Side-chain swaps in a nanobody directed at a hydrogenase expression/formation protein

Target, a hydrogenase expression/formation protein from Betaproteobacteria: MPDDLDEREAPLVRRLATLHGCAWVDGASHDDFVARAGDQVLFFTGDTVRFPECLDVAVVLPELQRAFPGRFGVGVVRRGDEDAIARRWGSQRWPSLVFVRDGQYVGTLSGMMDWTDYLARVAALLDTPASRPPIPLMGAQSASACH

Starting nanobody: EVQLLESGGGLVQAGDSLRLSCAASGRTSDIPIRGWFRQAPGKEREFVAAILPLSDSTYYADSVKGRFTISRDNAKNTVYLQMNSLKPEDTAIYYCAASKRMLVSLPKRPESYKYWGQGTQVTVSS

Predicted starting complex, target first:
């Protein structure tokens, strides 16, 4: 149920949906969210106790929206669906921002970085052609990996 | 690099107002978050207020909420602290601070801030 509290989702993360125009993304809404035209960003927070920097990224995201107005939508992944959704995009580290364009993988920003690094890397991702997501077993689709 | 310069301190009576200014120069695009700290004699430096560069989100210490307002003027690279209803307990050296990262362990941790001004004295007499 959208906007219901999950005690694992910190107030700063919930503010993304209530104050900053971000959508909640769960297993039921994921396909519709990433199929939206243009650039979409999935935010994977992780466990806020183990990965407290997810709170810093939650503060950075509205600043990025203001720096790149109208350039991307934001979906905050519900904690209960994070593992399943992350596997679909090859996300292996939390917190992370997964950039998708027209349903296709563009790239991932993991962890916390300086503001000018965020600006440079987001600008580059918005210009990058879409590609396949990284597969955790990169050789899984090659003949050498099918042993 | 980044340099921070505070101004506006002084001696005032309880109940008065003051406005502190913190002008930044140098590579100011590198410091997205700015804040104010204060240090009274014999006490540790404590958080007062912080502001983000684009969303205007603000954070305050409980002891100053409702009395102090942080704001910014990006054209002048300046952050302000409007201090109303001053009390003798507000007497301190006030420091401007800045960080390259938007750290949410802010606003209360001085170690989150890499750049500091020299400080400006505020003295509130009863």
């Amino acid at each position: 149920m959208p906007d219901d509290l999950d005690e694992r989702e910190a107030p700063l993360v919930r503010r993304l949906a209530t104050l900053h125009g971000c959508a909640w993304v769960d297993g039921a809404s994921h396909d519709d969210f990433v199929a939206r035209a243009g650039d979409q960003v999935l935010f994977f927070t992780g466990d806020t106790v183990r990965f407290p920097e997810c709170l810093d990224v939650a503060v950075v995201l509205p600043e990025l929206q203001r720096a790149f107005p109208g350039r991307f939508g934001v979906g905050v992944v519900r904690r209960g669906d994070e593992d399943a959704i992350a596997r679909r995009w090859g996300s292996q580290r939390w917190p992370s921002l997964v950039f998708v364009r027209d349903g296709q993988y563009v790239g991932t920003l993991s962890g916390m970085m300086d503001w000018t690094d965020y600006l440079a890397r987001v600008a580059a991702l918005l210009d990058t052609p879409a590609s396949r997501p990284p597969i955790p077993l990169m050789g899984a689709q090659s003949a050498s990996a099918c042993h | 690099e980044v340099q921070l310069l505070e101004s506006g301190g002084g001696l005032v009576q309880a109940g008065d107002s003051l406005r502190l200014s913190c002008a930044a120069s140098g590579r100011t695009s590198d410091i997205p978050i700015r804040g104010w700290f204060r240090q009274a004699p014999g006490k540790e430096r404590e958080f007062v207020a912080a502001i983000l560069p684009l969303s205007d989100s603000t954070y305050y210490a409980d002891s100053v909420k409702g009395r102090f307002t942080i704001s910014r003027d990006n054209a002048k690279n300046t952050v302000y602290l409007q201090m109303n209803s001053l009390k003798p307990e507000d007497t301190a050296i006030y420091y401007c601070a800045a960080s390259k990262r938007m750290l949410v362990s802010l606003p209360k941790r001085p170690e989150s801030y890499k750049y500091w001004g020299q400080g400006t004295q505020v003295t509130v007499s009863s």

The site combined a helical surface of the target, including D56, V59, V60, E63, R66 and A67, with the neighbouring stretch from M112 to T116. The nanobody initially met it through P32 in CDR1, residues 52 to 55 in CDR2, and K100, R101, M102 and V104 in CDR3. Numbering is sequential along each chain and follows no antibody scheme. All structures and effects on binding were computed, and none was measured. Each candidate was built from, and compared with, the best design so far, the incumbent.

The first candidate, M102→F, was predicted to be neutral. The methionine lay against target V59, V60, E63 and W115, and phenylalanine kept these neighbours while also reaching M112. This largely hydrophobic patch apparently accepted a ring without rewarding it, and the starting design remained the incumbent.

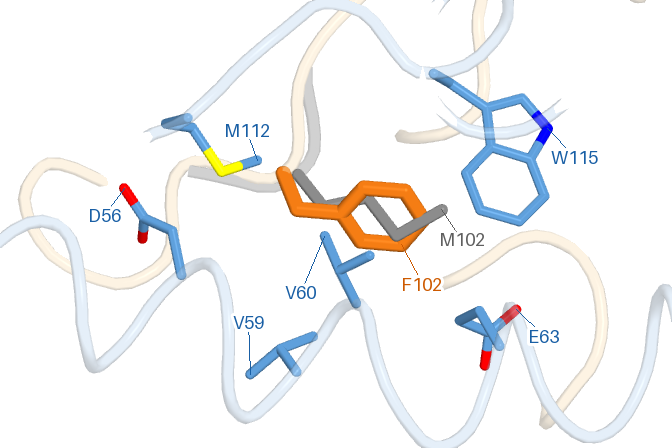
M102→F near target V59, V60, E63, M112 and W115, with the old side chain gray, the new one orange and target residues blue. These views use one predicted model apiece and draw its polar contacts as dashes; a bond that most other predictions lack is treated as absent in the text.

Pairing R101→Y with L103→Y in CDR3 was predicted to be deleterious. R101 had formed a salt bridge with target D114, whereas L103 only grazed target D56. The candidate could not be placed reliably on the target, so loss of the charge pair was only a possible explanation.

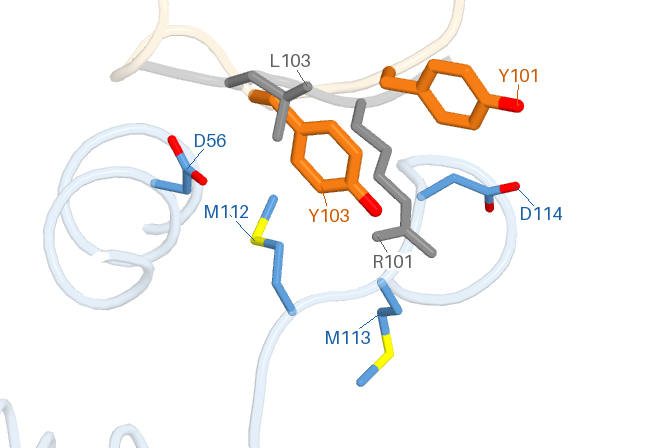
R101→Y and L103→Y near target D56, M112, M113 and D114.

P53→I with V104→D ranked worse. The proline had rested on target E63, while the valine touched target V59 and hydrogen-bonded through its backbone to target D56. Again the model gave no trustworthy arrangement. An aspartate so near an acidic residue might be repelled, but removing the proline could also have loosened CDR2.

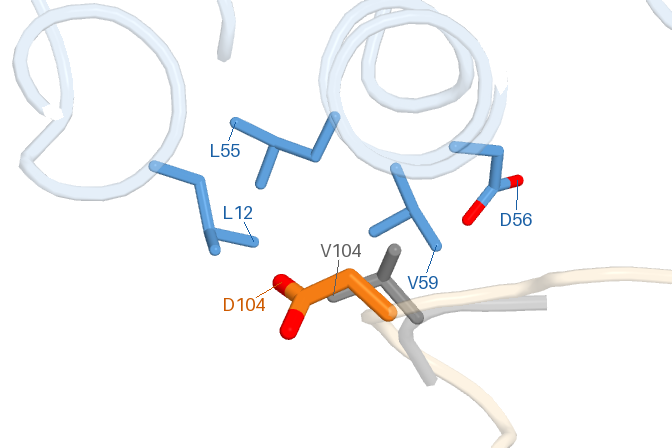
V104→D near target L12, L55, D56 and V59.

The CDR2 swap S57→E was predicted to stabilize the complex. Serine had made no lasting contact, whereas the longer, negatively charged glutamate formed a salt bridge with target R15. That pairing probably accounted for the gain, and this candidate became the incumbent.

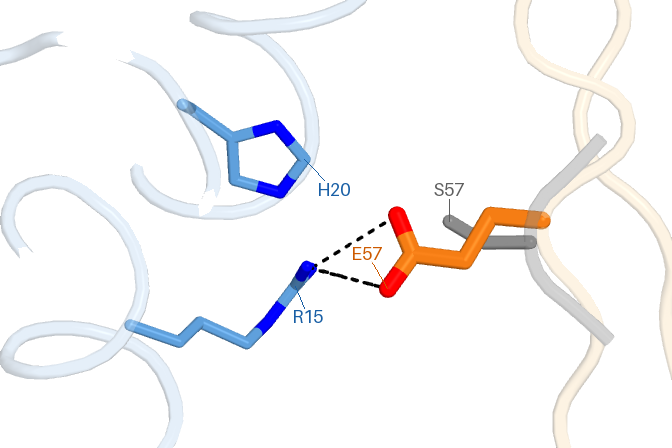
S57→E near target R15 and H20.

Together, M102→I and S105→T were predicted to be beneficial, and both were retained. Isoleucine, branched and less flexible than methionine, kept the contacts with target V60, E63 and W115. Threonine preserved the serine's hydrogen bonds to target D56 and its contact with L55, and added packing against L12 and D56 and a hydrogen bond to the D56 backbone. A hydroxyl with an adjoining methyl seemed suited to this mixed surface, although neither swap was tested alone.

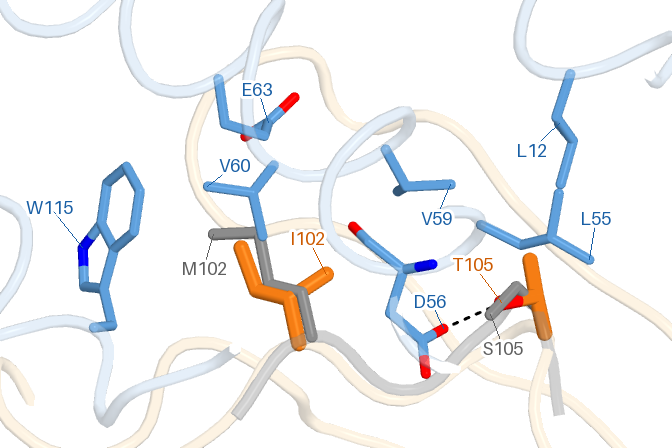
M102→I and S105→T near target L12, L55, D56, V60, E63 and W115.

On its own, R101→Y was predicted to destabilize the complex. Tyrosine covered target M112, M113 and D114 as arginine had, but could not form the salt bridge with D114. A new contact between binder L54 and target W115 did not compensate, which suggested that the charge mattered beyond the packing.

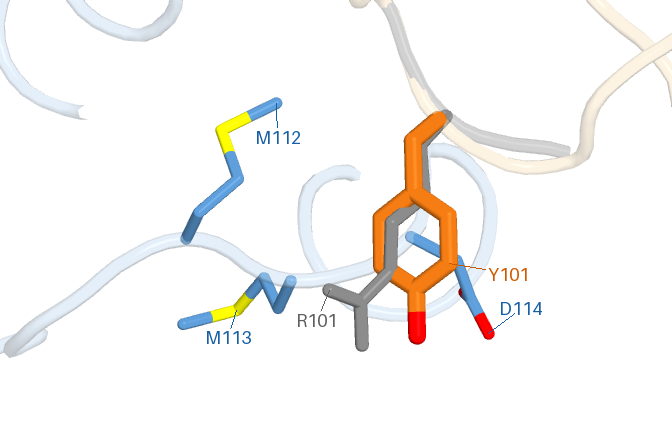
R101→Y near target M112, M113 and D114.

The CDR3 combination of L103→H, P107→R and S112→R ranked better and replaced the incumbent. Histidine kept the leucine's contact with target M112 but lost that with D56, and neither new arginine engaged the target steadily. The contacts did not explain the gain, though added positive charge might suit an acidic site.

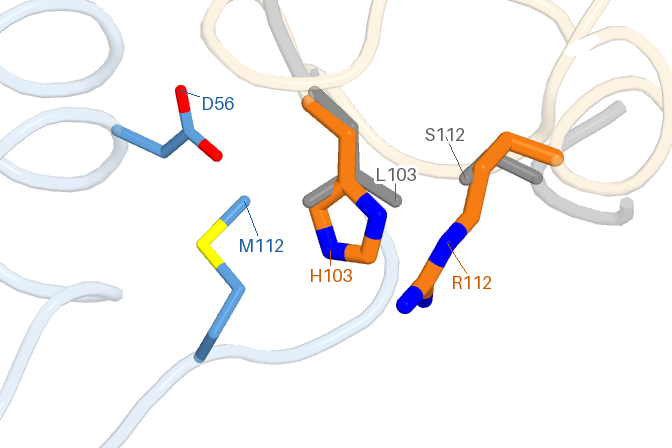
L103→H and S112→R, with target D56 and M112.

A candidate carrying L54→K and V104→T was predicted to be deleterious. Lysine reproduced the leucine's contacts with target E63, R66 and A67, but brought a positive charge near R66. Threonine kept the backbone bond to target D56 and exchanged V59 for packing on L12, L55 and D56. Nearby, binder T105 lost hydrogen bonds to target D56 and H103 left target M112, so a disturbed CDR3 may have contributed.

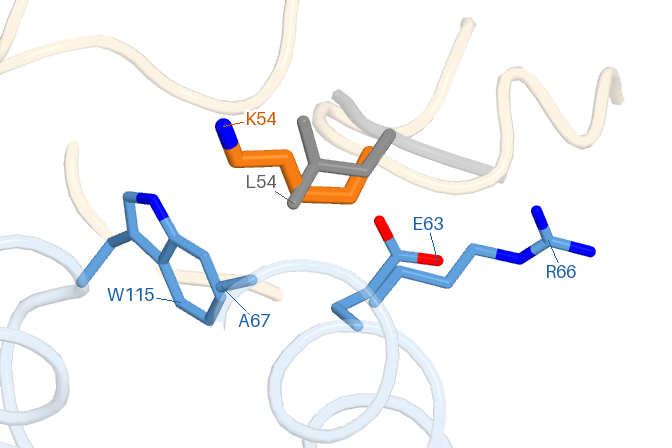
L54→K near target E63, R66, A67 and W115.

S29→G, L52→W and V104→F together ranked worse. Position 29 remained peripheral, tryptophan touched the same target V59 and E63 as leucine, and phenylalanine added target L12. Although binder K100 gained a salt bridge with target D114, binder L54, H103 and T105 each lost packing, perhaps because the larger rings displaced their neighbours.

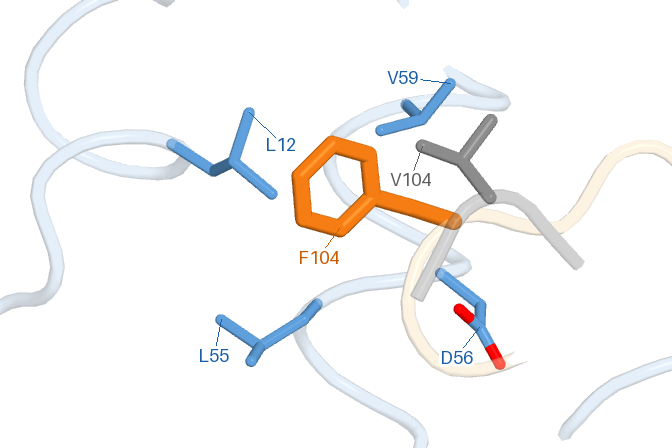
V104→F near target L12, L55, D56 and V59.

Combining Y59→T, K100→N and I102→M was predicted to destabilize the complex severely. Binder position 59 lost its faint contact with target R15 and V59. Asparagine kept the backbone bond to target W115 and hydrogen-bonded to target D114, but removed a positive charge beside that acid. Methionine matched the isoleucine's contacts. Further along CDR3, H103 and V104 gained contacts while T105 lost a hydrogen bond and packing with target D56. The size of the penalty could not be traced to any one swap.

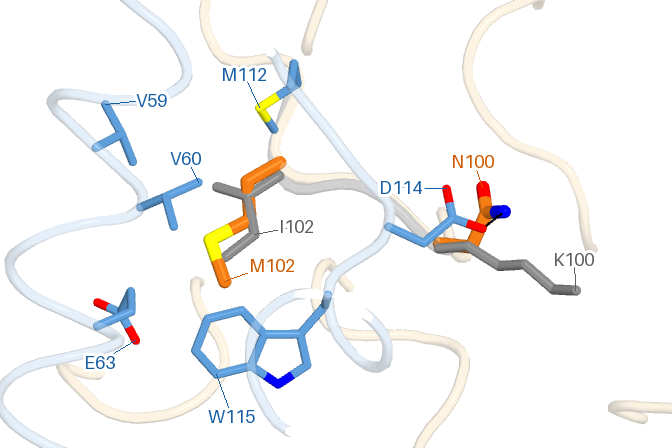
I102→M and K100→N near target V60, E63, D114 and W115.

Two CDR2 swaps, L52→F and Y59→W, were predicted to be deleterious. Phenylalanine merely kept the contacts with target V59 and E63, while tryptophan reached target L12. Binder K100 again paired with target D114, but L54 lost packing on target E63 and H103 on target M112. Both candidates with a ring at position 52 had shown these losses, hinting at crowding, though each carried other swaps.

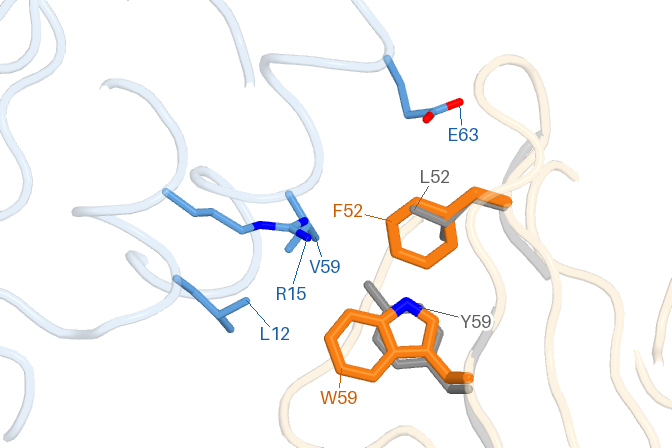
L52→F and Y59→W near target L12, R15, V59 and E63.

D30→S with K114→D ranked better, giving a new incumbent. Position 30 in CDR1 only brushed target T116 before and after, and binder position 114 in CDR3 had no steady contact in either form. The interface offered no clear reason for the improvement.

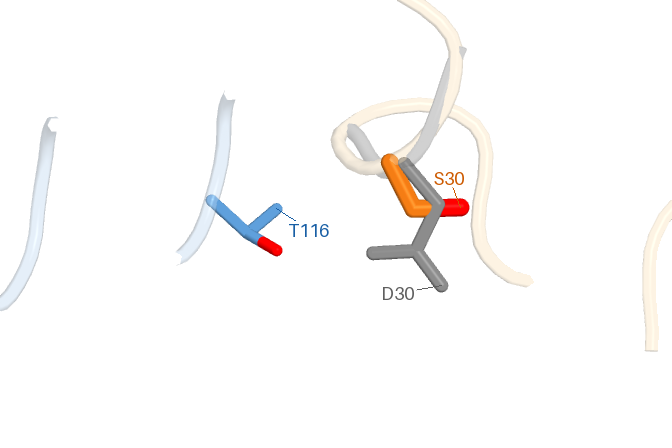
D30→S near target T116.

I33→M, D56→G and Y113→W, one in each CDR, were predicted to be beneficial and were carried forward. None of these binder positions held a steady contact with the target, before or after. Binder P53 and L54 actually lost their interactions with target E63, including a backbone hydrogen bond, and E57 came close to that like charge. The benefit may have been indirect, through loop conformation or the removal of an acid facing an acidic site.

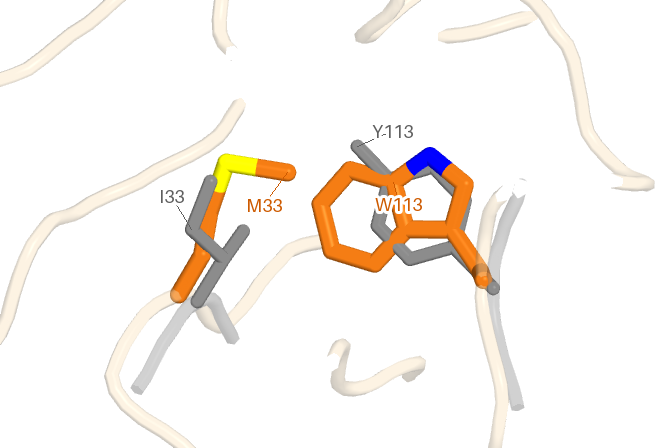
I33→M and Y113→W, with no target residue close enough to be drawn.

The CDR3 set S99→A, I102→F and H103→S ranked worse. Position 99 stayed clear of the target, position 103 still only skimmed target D56, and phenylalanine touched the same target V59, V60, E63 and W115 as isoleucine. Binder L54, S55 and R101 even gained contacts, leaving the decline unexplained. Phenylalanine at 102 had now twice brought no improvement.

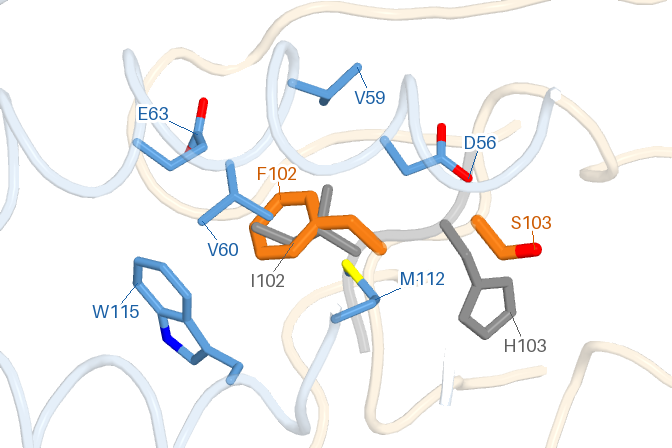
I102→F and H103→S near target D56, V59, V60, E63 and W115.

With P32→I, R101→G and V104→A, the complex was predicted to be destabilized. Isoleucine added target E63 to the proline's contact with W115, and alanine kept the backbone bond to target D56 while lying against L55, D56 and V59. Glycine, however, gave up the salt bridge with target D114 and the packing on M113, and binder I102 lost target E63 and W115. These losses plausibly outweighed contacts regained by CDR2, in keeping with the isolated swap of R101.

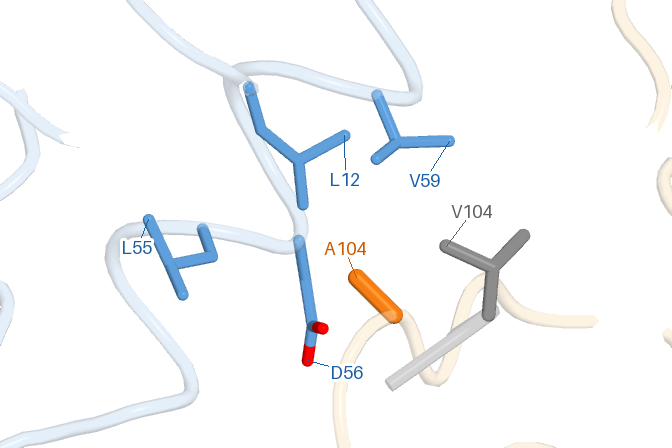
V104→A near target L12, L55, D56 and V59.

E57→I with H103→L was predicted to be deleterious. Isoleucine removed the unfavourable approach to target E63, but also the salt bridge with target R15, and made no steady contact of its own. Position 103 remained marginal, CDR2 recovered some contacts, and binder I102 lost target V59. Given the earlier effect of S57→E alone, the missing salt bridge was the likeliest cause.

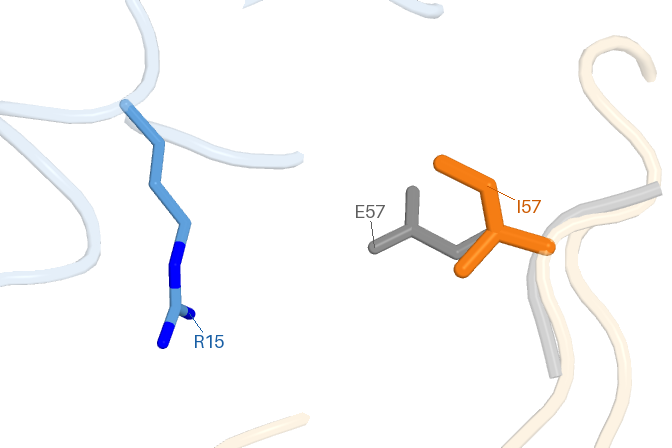
E57→I near target R15.

The best design overall was therefore the incumbent established by I33→M, D56→G and Y113→W, which also carried D30→S, S57→E, M102→I, L103→H, S105→T, P107→R, S112→R and K114→D. It ranked far better than the starting nanobody, and its interface was predicted with confidence.

Final nanobody: EVQLLESGGGLVQAGDSLRLSCAASGRTSSIPMRGWFRQAPGKEREFVAAILPLSGETYYADSVKGRFTISRDNAKNTVYLQMNSLKPEDTAIYYCAASKRIHVTLRKRPERWDYWGQGTQVTVSS

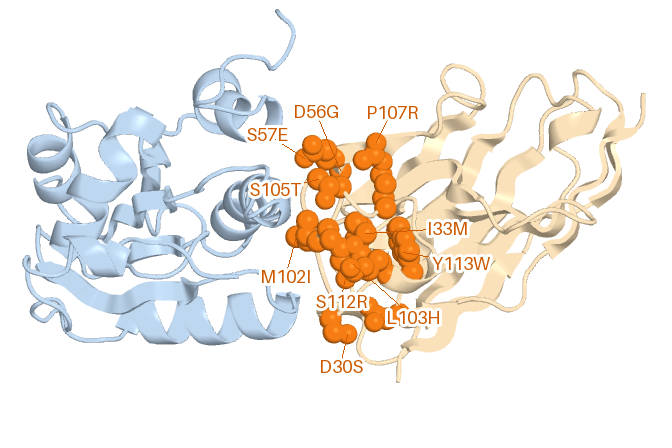
The whole final complex, with the target pale blue, the binder pale orange and side chains that differ from the start as orange spheres.

Against this target, the predictions favored two salt bridges, from binder E57 to target R15 and from binder R101 to target D114, each supported by a single-swap comparison. Between them they favored a hydrophobic residue at binder position 102, isoleucine in the best design, against target V59, V60, E63 and W115, and a small hydroxyl-bearing residue, T105, bonded to target D56. Backbone hydrogen bonds from binder K100 to target W115 and from V104 to target D56 anchored CDR3. Binder P32 on target W115, L52 and S55 at target E63, and L54 on target R66 and A67 completed the interface.

The predictions disfavored removing either salt bridge. More tentatively, since these swaps came only in combinations, they disfavored aromatic residues at binder position 52, lysine at 54, asparagine at 100 and each replacement tried for V104. Extra contacts were no guarantee of a better rank, and several predicted gains came from swaps that made no new contact with the target.